Reading side-chain substitutions in a minibinder for a DinB-like protein

The target, a bacterial DinB-like domain-containing protein: MSTSAFLKNQLDTVGKQLQSVFNEFPDGKWDEKATPVSFSAAETAEHLAECYQAFLVHAEGNDYEWGTYQIEDKSPENLVKTMFDQRSKAAAVAASSDDPKIHNFATDYILLHDAYHVGQIVTLRLTIGDFDPYSLYR

The starting binder, 81 residues long: SSEEIDFELLSKLYIILAQLQGQVEDLIYYSGSGSGEYSKILEEVFKLQKKVIKILRNDDDDDDVEEIEEEVIEIMKRVRF

Modelled complex:
Amino acid sequence: MSTSAFLKNQLDTVGKQLQSVFNEFPDGKWDEKATPVSFSAAETAEHLAECYQAFLVHAEGNDYEWGTYQIEDKSPENLVKTMFDQRSKAAAVAASSDDPKIHNFATDYILLHDAYHVGQIVTLRLTIGDFDPYSLYR
Amino acid sequence: SSEEIDFELLSKLYIILAQLQGQVEDLIYYSGSGSGEYSKILEEVFKLQKKVIKILRNDDDDDDVEEIEEEVIEIMKRVRF
Repeated sequence: MSTSAFLKNQLDTVGKQLQSVFNEFPDGKWDEKATPVSFSAAETAEHLAECYQAFLVHAEGNDYEWGTYQIEDKSPENLVKTMFDQRSKAAAVAASSDDPKIHNFATDYILLHDAYHVGQIVTLRLTIGDFDPYSLYR
Repeated sequence: SSEEIDFELLSKLYIILAQLQGQVEDLIYYSGSGSGEYSKILEEVFKLQKKVIKILRNDDDDDDVEEIEEEVIEIMKRVRF
């Protein structure tokens, strides 16, 4: 199995899980936080969108400056759409590359980082009481 | 029966361990100063992450991926509300 094929399988797995934790997210709860130091679901979507932009900039051989990626329409629908649009671009670059540096960037900025935030949103939705966490592993 | 490492399962377990880390770190904060059980779980998550990395880097490692899977499932049961 090639490294690119392995990475693509991992990115697809986490991508489905990311979609699952945002699916049918309760209206009126987008700004709730599981803890005072945690991101809300809206903040998470915006944060992930910026991480995918950071990956794309690094994949082009450039340095990324945090805070320079701004999403004007902060509606939850637009934040989630923008996040997944950016993720789709980032995953395509990662899966089509044979450069180990790009694979390392994708592991850090997309794969493991997505997984971490999926876990945080699971915790948030368990606090709300509307989510079955075992659905991610079926 | 070959002793081929199931890299697909190993990959899924590594993703789940990252998810558990995010979940448990929030549970530690949510529970406040009385969160000793969740801190223990986080230590177990870190140990399992190290085992997975060791297998990925060392082909002659004897660590059992199915045993790691069983431990991950037990942690998942312990972290539900």

The target site is largely helical. It includes Phe6, Gln10 and Gln17, a stretch from Leu111 to Thr127, and Pro133, Tyr134 and Tyr137, with a loop around Val37 alongside. Every structure and every statement about binding here comes from computation, and none from experiment. Substitutions are always in the binder, and each candidate is compared with the template, the best design so far.

Binder Gln23, in helix 1, has no dependable contacts, because the starting design cannot be placed reliably on the target. What does p.Gln23Lys do?

Prediction: The substitution is computed to be unfavorable. The lysine version cannot be placed reliably either, so contacts offer no explanation. The template stays.

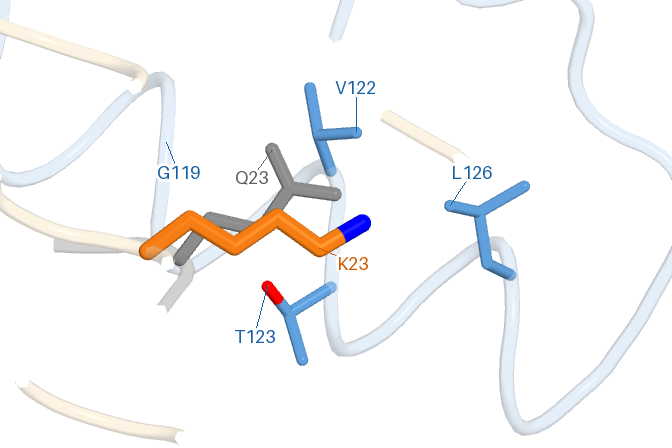
Close-up of p.Gln23Lys, with the old side chain gray, the new one orange, and target Gly119, Val122, Thr123 and Leu126 blue. In every panel, a dashed line is a polar contact in that particular model; a bond that most other predictions lack is treated as absent in the text.

With the same unplaced Gln23 as the starting point, how does p.Gln23His fare?

Prediction: Histidine is computed to be favorable, and this candidate becomes the template. His23 rests against target Gly119 and Thr123 and hydrogen-bonds to Thr123. Its flat, polar ring probably suits the room left by glycine while reaching the threonine.

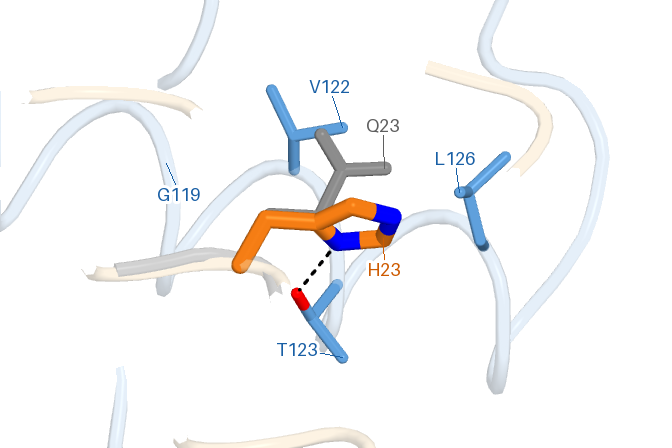
The substitution p.Gln23His near target Gly119, Val122, Thr123 and Leu126.

The binder's terminal Phe81 lies against target Gly119, Val122, Leu136 and Tyr137. What follows from p.Phe81Thr?

Prediction: The result is computed to be unfavorable, and the template is kept. The binder no longer has a reliable placement, suggesting that small, polar threonine cannot replace the ring on this nonpolar patch.

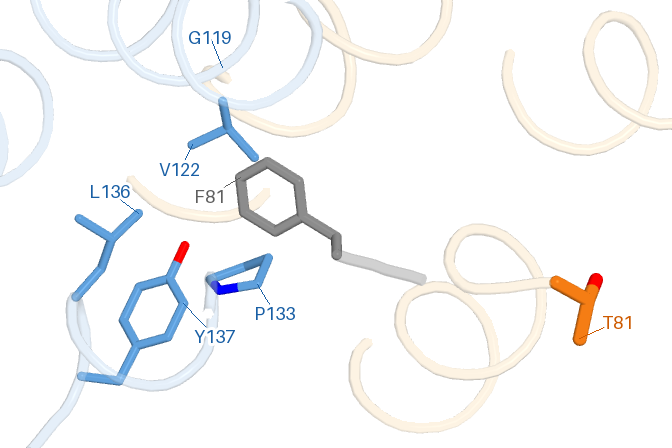
The p.Phe81Thr variant laid onto the earlier design's pose, with target Gly119, Val122, Pro133, Leu136 and Tyr137.

Binder Phe7, early in helix 1, only grazes target Phe6. Does p.Phe7Ile matter?

Prediction: It is computed to be roughly neutral and is not adopted. Ile7 makes no lasting target contact, but there seems to be little to lose.

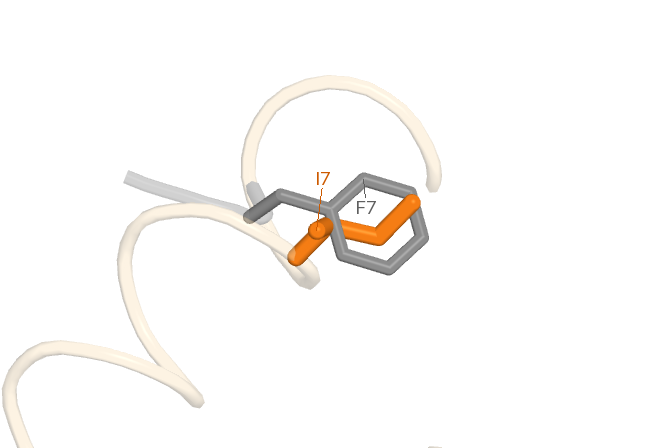
Close-up of p.Phe7Ile, with no target residue near enough to draw.

Binder Ala18, in helix 1, touches target Ala115. What is the effect of p.Ala18Thr?

Prediction: This change is computed to be favorable and enters the template. Thr18 keeps Ala115 and also reaches target Leu112 and Tyr116, probably filling space that alanine leaves empty.

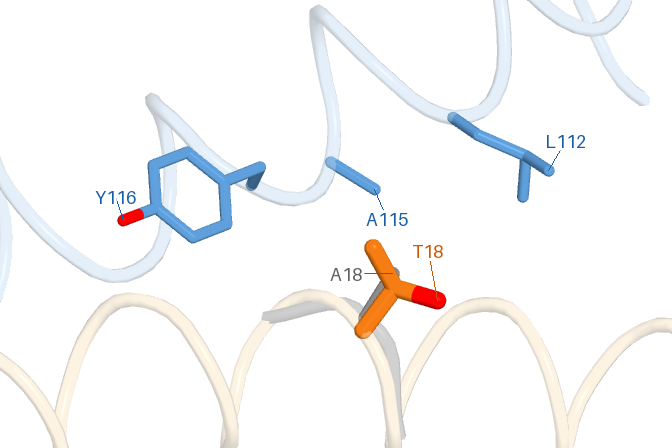
The substitution p.Ala18Thr beside target Leu112, Ala115 and Tyr116.

Binder His23 sits against target Gly119 and Thr123, with a backbone hydrogen bond and a second hydrogen bond to Thr123. What happens with p.His23Gln?

Prediction: The reversal is computed to be strongly unfavorable, so His23 stays. Glutamine retains Gly119 and the backbone bond but loses the other bond and the packing on Thr123. Binder Tyr30 and Phe81 also lose contacts, suggesting that histidine helps seat the wider interface.

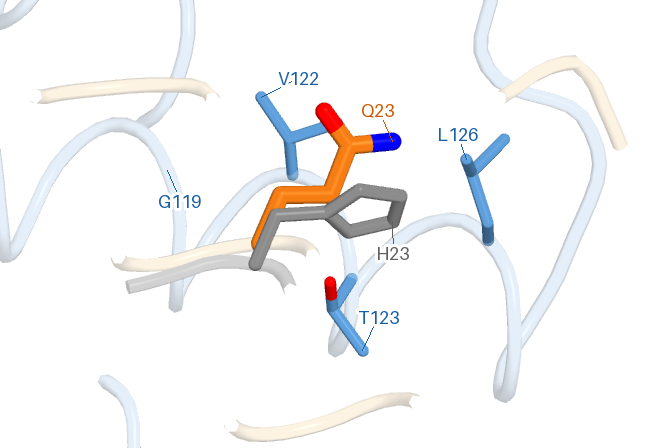
Close-up of p.His23Gln with target Gly119, Val122, Thr123 and Leu126.

Binder Thr18 contacts target Leu112, Ala115 and Tyr116, while Arg80, in the binder's tail, brushes target Leu126 and Pro133. How does p.Thr18Trp + p.Arg80Phe compare?

Prediction: The pair is computed to be strongly favorable, and both are carried forward. Trp18 lies on Leu112 and Tyr116, and Phe80 meets target Pro133, Tyr134 and Tyr137. Binder Gln19, His23 and Met76 gain contacts, although Phe81 gives up several. Both rings plausibly cover nonpolar surface, but their shares of the gain cannot be separated here.

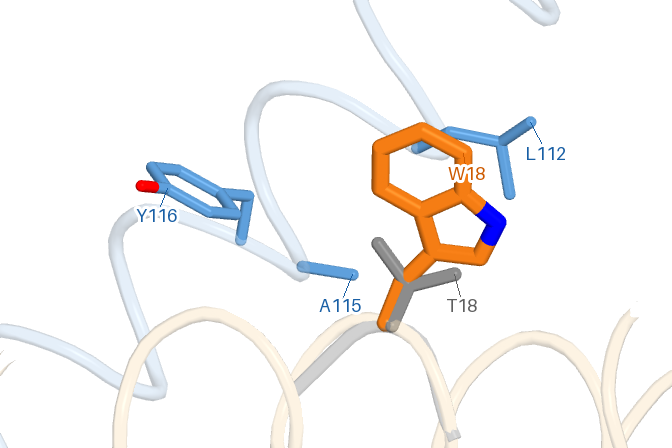
The p.Thr18Trp substitution against target Leu112, Ala115 and Tyr116.

Binder Phe80 nestles against target Pro133, Tyr134 and Tyr137. What does p.Phe80Asn do?

Prediction: Asparagine is computed to be strongly unfavorable, and the template stands. Like the earlier arginine, it merely skims Leu126 and Pro133. Binder Gln19, His23 and Leu27 lose contacts too, despite gains at Ser11 and Phe81. The proline and tyrosines appear to prefer an aromatic partner to a polar one.

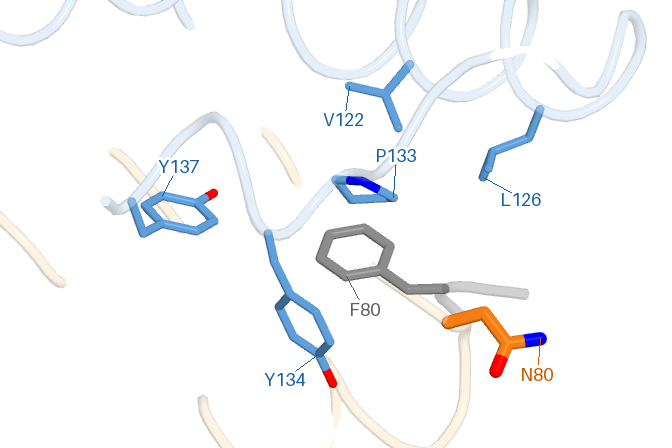
Close-up of p.Phe80Asn with target Val122, Leu126, Pro133, Tyr134 and Tyr137.

Binder Met76, in helix 3, leans on target Tyr134 and Tyr137. How does p.Met76Ile fare?

Prediction: The swap is computed to be strongly unfavorable, so methionine remains. Ile76 touches both tyrosines, yet amid other shifts binder Gln19 loses its hydrogen bond and packing with Tyr137, and His23 loses target Val122. A branched side chain may fit less well than flexible methionine.

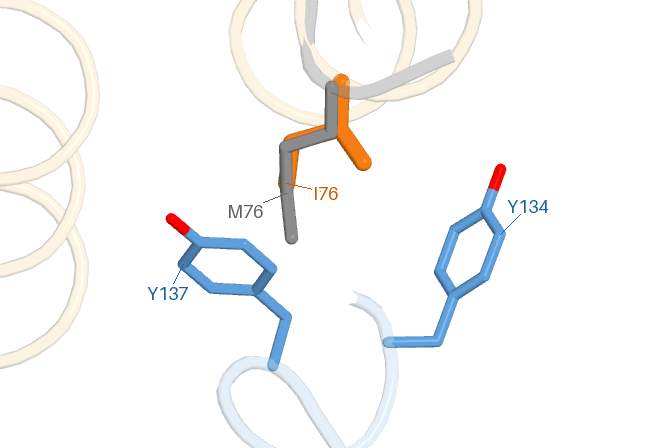
The substitution p.Met76Ile beside target Tyr134 and Tyr137.

Binder Glu8, in helix 1, touches target Phe6. What comes of p.Glu8Asp?

Prediction: The computed effect is about neutral, leaving the template unchanged. The shorter aspartate has no persistent target contact, so this edge interaction probably contributes little.

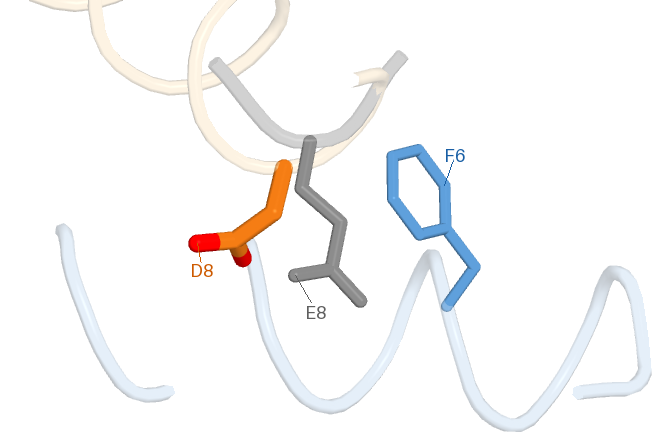
Close-up of p.Glu8Asp with target Phe6.

Binder His23 contacts target Gly119, Val122 and Thr123, hydrogen-bonding to the last, and Met76 contacts target Tyr134 and Tyr137. What about p.His23Tyr + p.Met76Leu?

Prediction: Together they are computed to be strongly unfavorable, and neither is kept. Tyr23 adds target Leu126 but retains only the backbone bond to Thr123. Leu76 makes no stable target contact, and binder Phe80 leaves both tyrosines. Either substitution, or both, could be responsible.

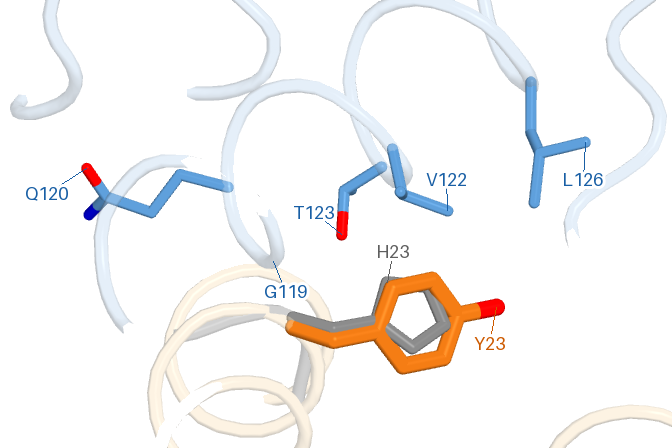
The p.His23Tyr substitution among target Gly119, Gln120, Val122, Thr123 and Leu126.

Binder Val72, in helix 3, has no regular contact with the target. What does p.Val72Thr change?

Prediction: It is computed to be essentially neutral, and the template is retained. Threonine has a similar shape and also stays off the target, which likely explains the indifference.

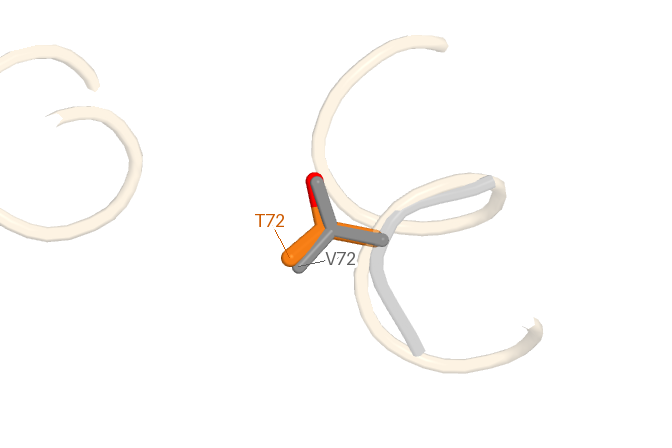
Close-up of p.Val72Thr, with no target residue within drawing range.

Binder Gln21, in helix 1, rests on target Tyr116. How does p.Gln21Ile compare?

Prediction: Isoleucine is computed to be about neutral and is not taken up. It rests on the same tyrosine, suggesting that this contact tolerates both polar and nonpolar side chains.

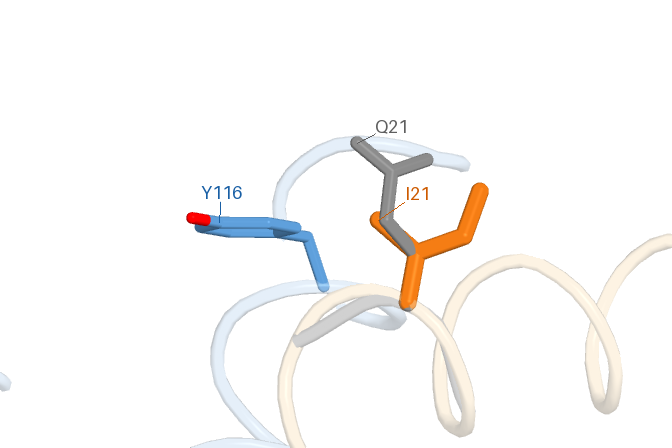
The substitution p.Gln21Ile next to target Tyr116.

Binder Ser11, in helix 1, touches target Phe6, and Lys77, in helix 3, just reaches target Tyr134. What follows from p.Ser11Leu + p.Lys77Val?

Prediction: The combination is computed to be strongly unfavorable, and the template holds. Leu11 adds target Gln10 and Leu111, while Val77 has no lasting contact. Binder His23 loses target Val122, Leu27 loses Thr123, and Met76 loses Tyr134. Added bulk at one end may shift the binder, but neither substitution is tested alone.

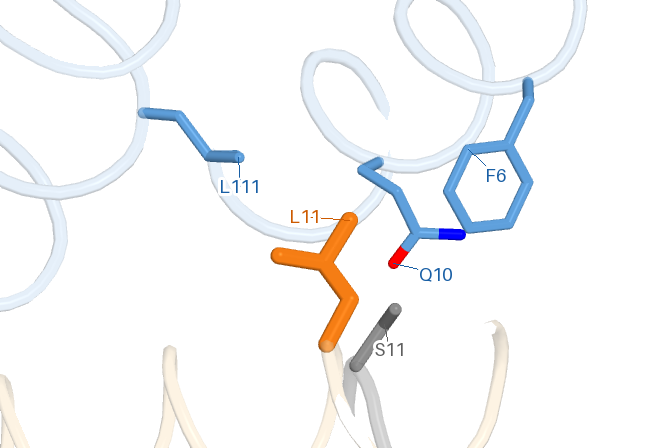
The p.Ser11Leu substitution with target Phe6, Gln10 and Leu111.

Binder Leu27, in helix 1, lies against target Thr123. What is the effect of p.Leu27Lys?

Prediction: Lysine is computed to be strongly unfavorable, so leucine stays. Lys27 still touches Thr123, but binder Gln19, His23 and Glu25 lose packing, even as Ser11 and Phe80 gain some. A charge at this nonpolar position may unsettle the helix's seating.

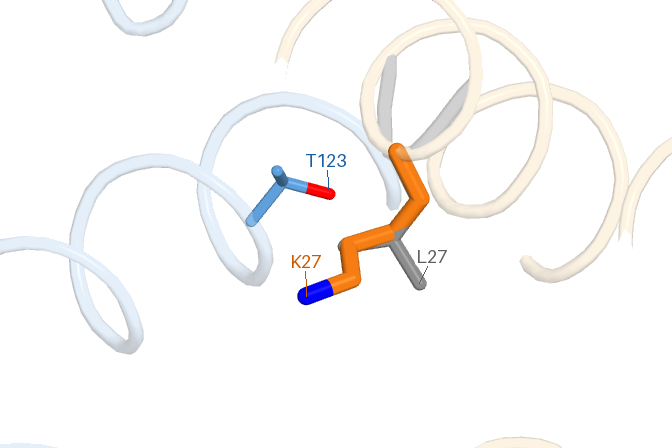
Close-up of p.Leu27Lys with target Thr123.

Binder Ile16, in helix 1, contacts target Tyr137. What happens with p.Ile16Phe?

Prediction: The larger residue is computed to be unfavorable and is set aside. Phe16 still meets Tyr137, and binder Ser11 gains a hydrogen bond to target Gln10, but His23 loses target Val122 and Leu27 loses Thr123. The ring may nudge the helix out of position.

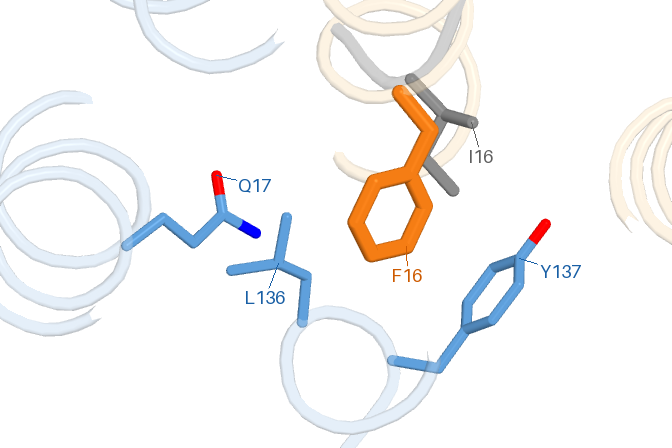
The substitution p.Ile16Phe near target Gln17, Leu136 and Tyr137.

Binder Gln19, in helix 1, hydrogen-bonds to target Gln17 and Tyr137 and packs against Ala115, Val118 and Tyr137. How does p.Gln19Asp fare?

Prediction: The change is computed to be roughly neutral, and glutamine is retained. Asp19 keeps both hydrogen bonds but packs only against Ala115. The bonds may matter more here than the extra packing.

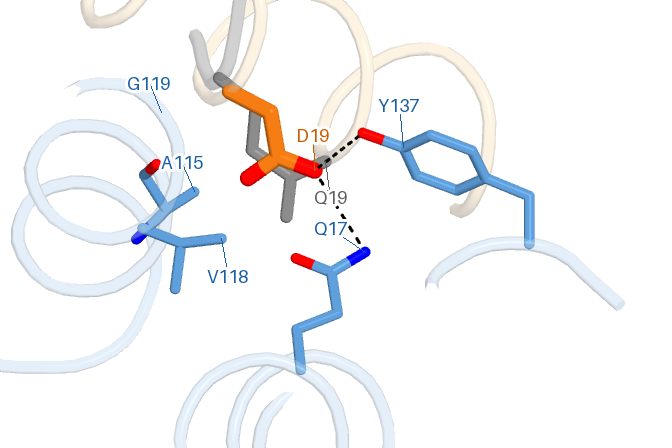
Close-up of p.Gln19Asp with target Gln17, Ala115, Val118, Gly119 and Tyr137.

The best design overall carries p.Ala18Trp + p.Gln23His + p.Arg80Phe. It is computed to be far more favorable than the start, with a confidently modelled interface.

Its sequence is: SSEEIDFELLSKLYIILWQLQGHVEDLIYYSGSGSGEYSKILEEVFKLQKKVIKILRNDDDDDDVEEIEEEVIEIMKRVFF

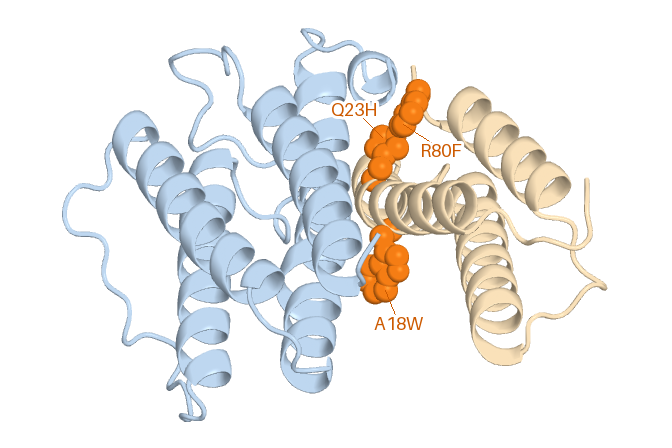
The whole final complex, with the target pale blue, the binder pale orange, and side chains that differ from the start as orange spheres.

The predictions favor a binder whose first helix runs along the target's Leu111 to Thr127 stretch. They favor histidine at binder position 23, covering target Gly119 and Val122 and hydrogen-bonding to Thr123, with nonpolar Leu27 beside it. Position 18 benefits from more than alanine against target Leu112 and Tyr116, although tryptophan's own contribution is not isolated. Position 19 appears to suit a hydrogen-bonding partner for target Gln17 and Tyr137. Around target Pro133, Tyr134 and Tyr137, the models prefer aromatic Phe80, flexible Met76 and moderately sized Ile16. Phe81, which ends up on target Leu126, is preferred to threonine in the earlier template where it is tested.

Binder positions 7, 8, 21 and 72 tolerate the substitutions tried. The predictions argue against glutamine or lysine at 23, asparagine at 80, lysine at 27, isoleucine at 76 and phenylalanine at 16. They also warn against judging a side chain by its own contacts, since several unfavorable substitutions keep theirs while packing is lost elsewhere, often between binder His23 and target Val122.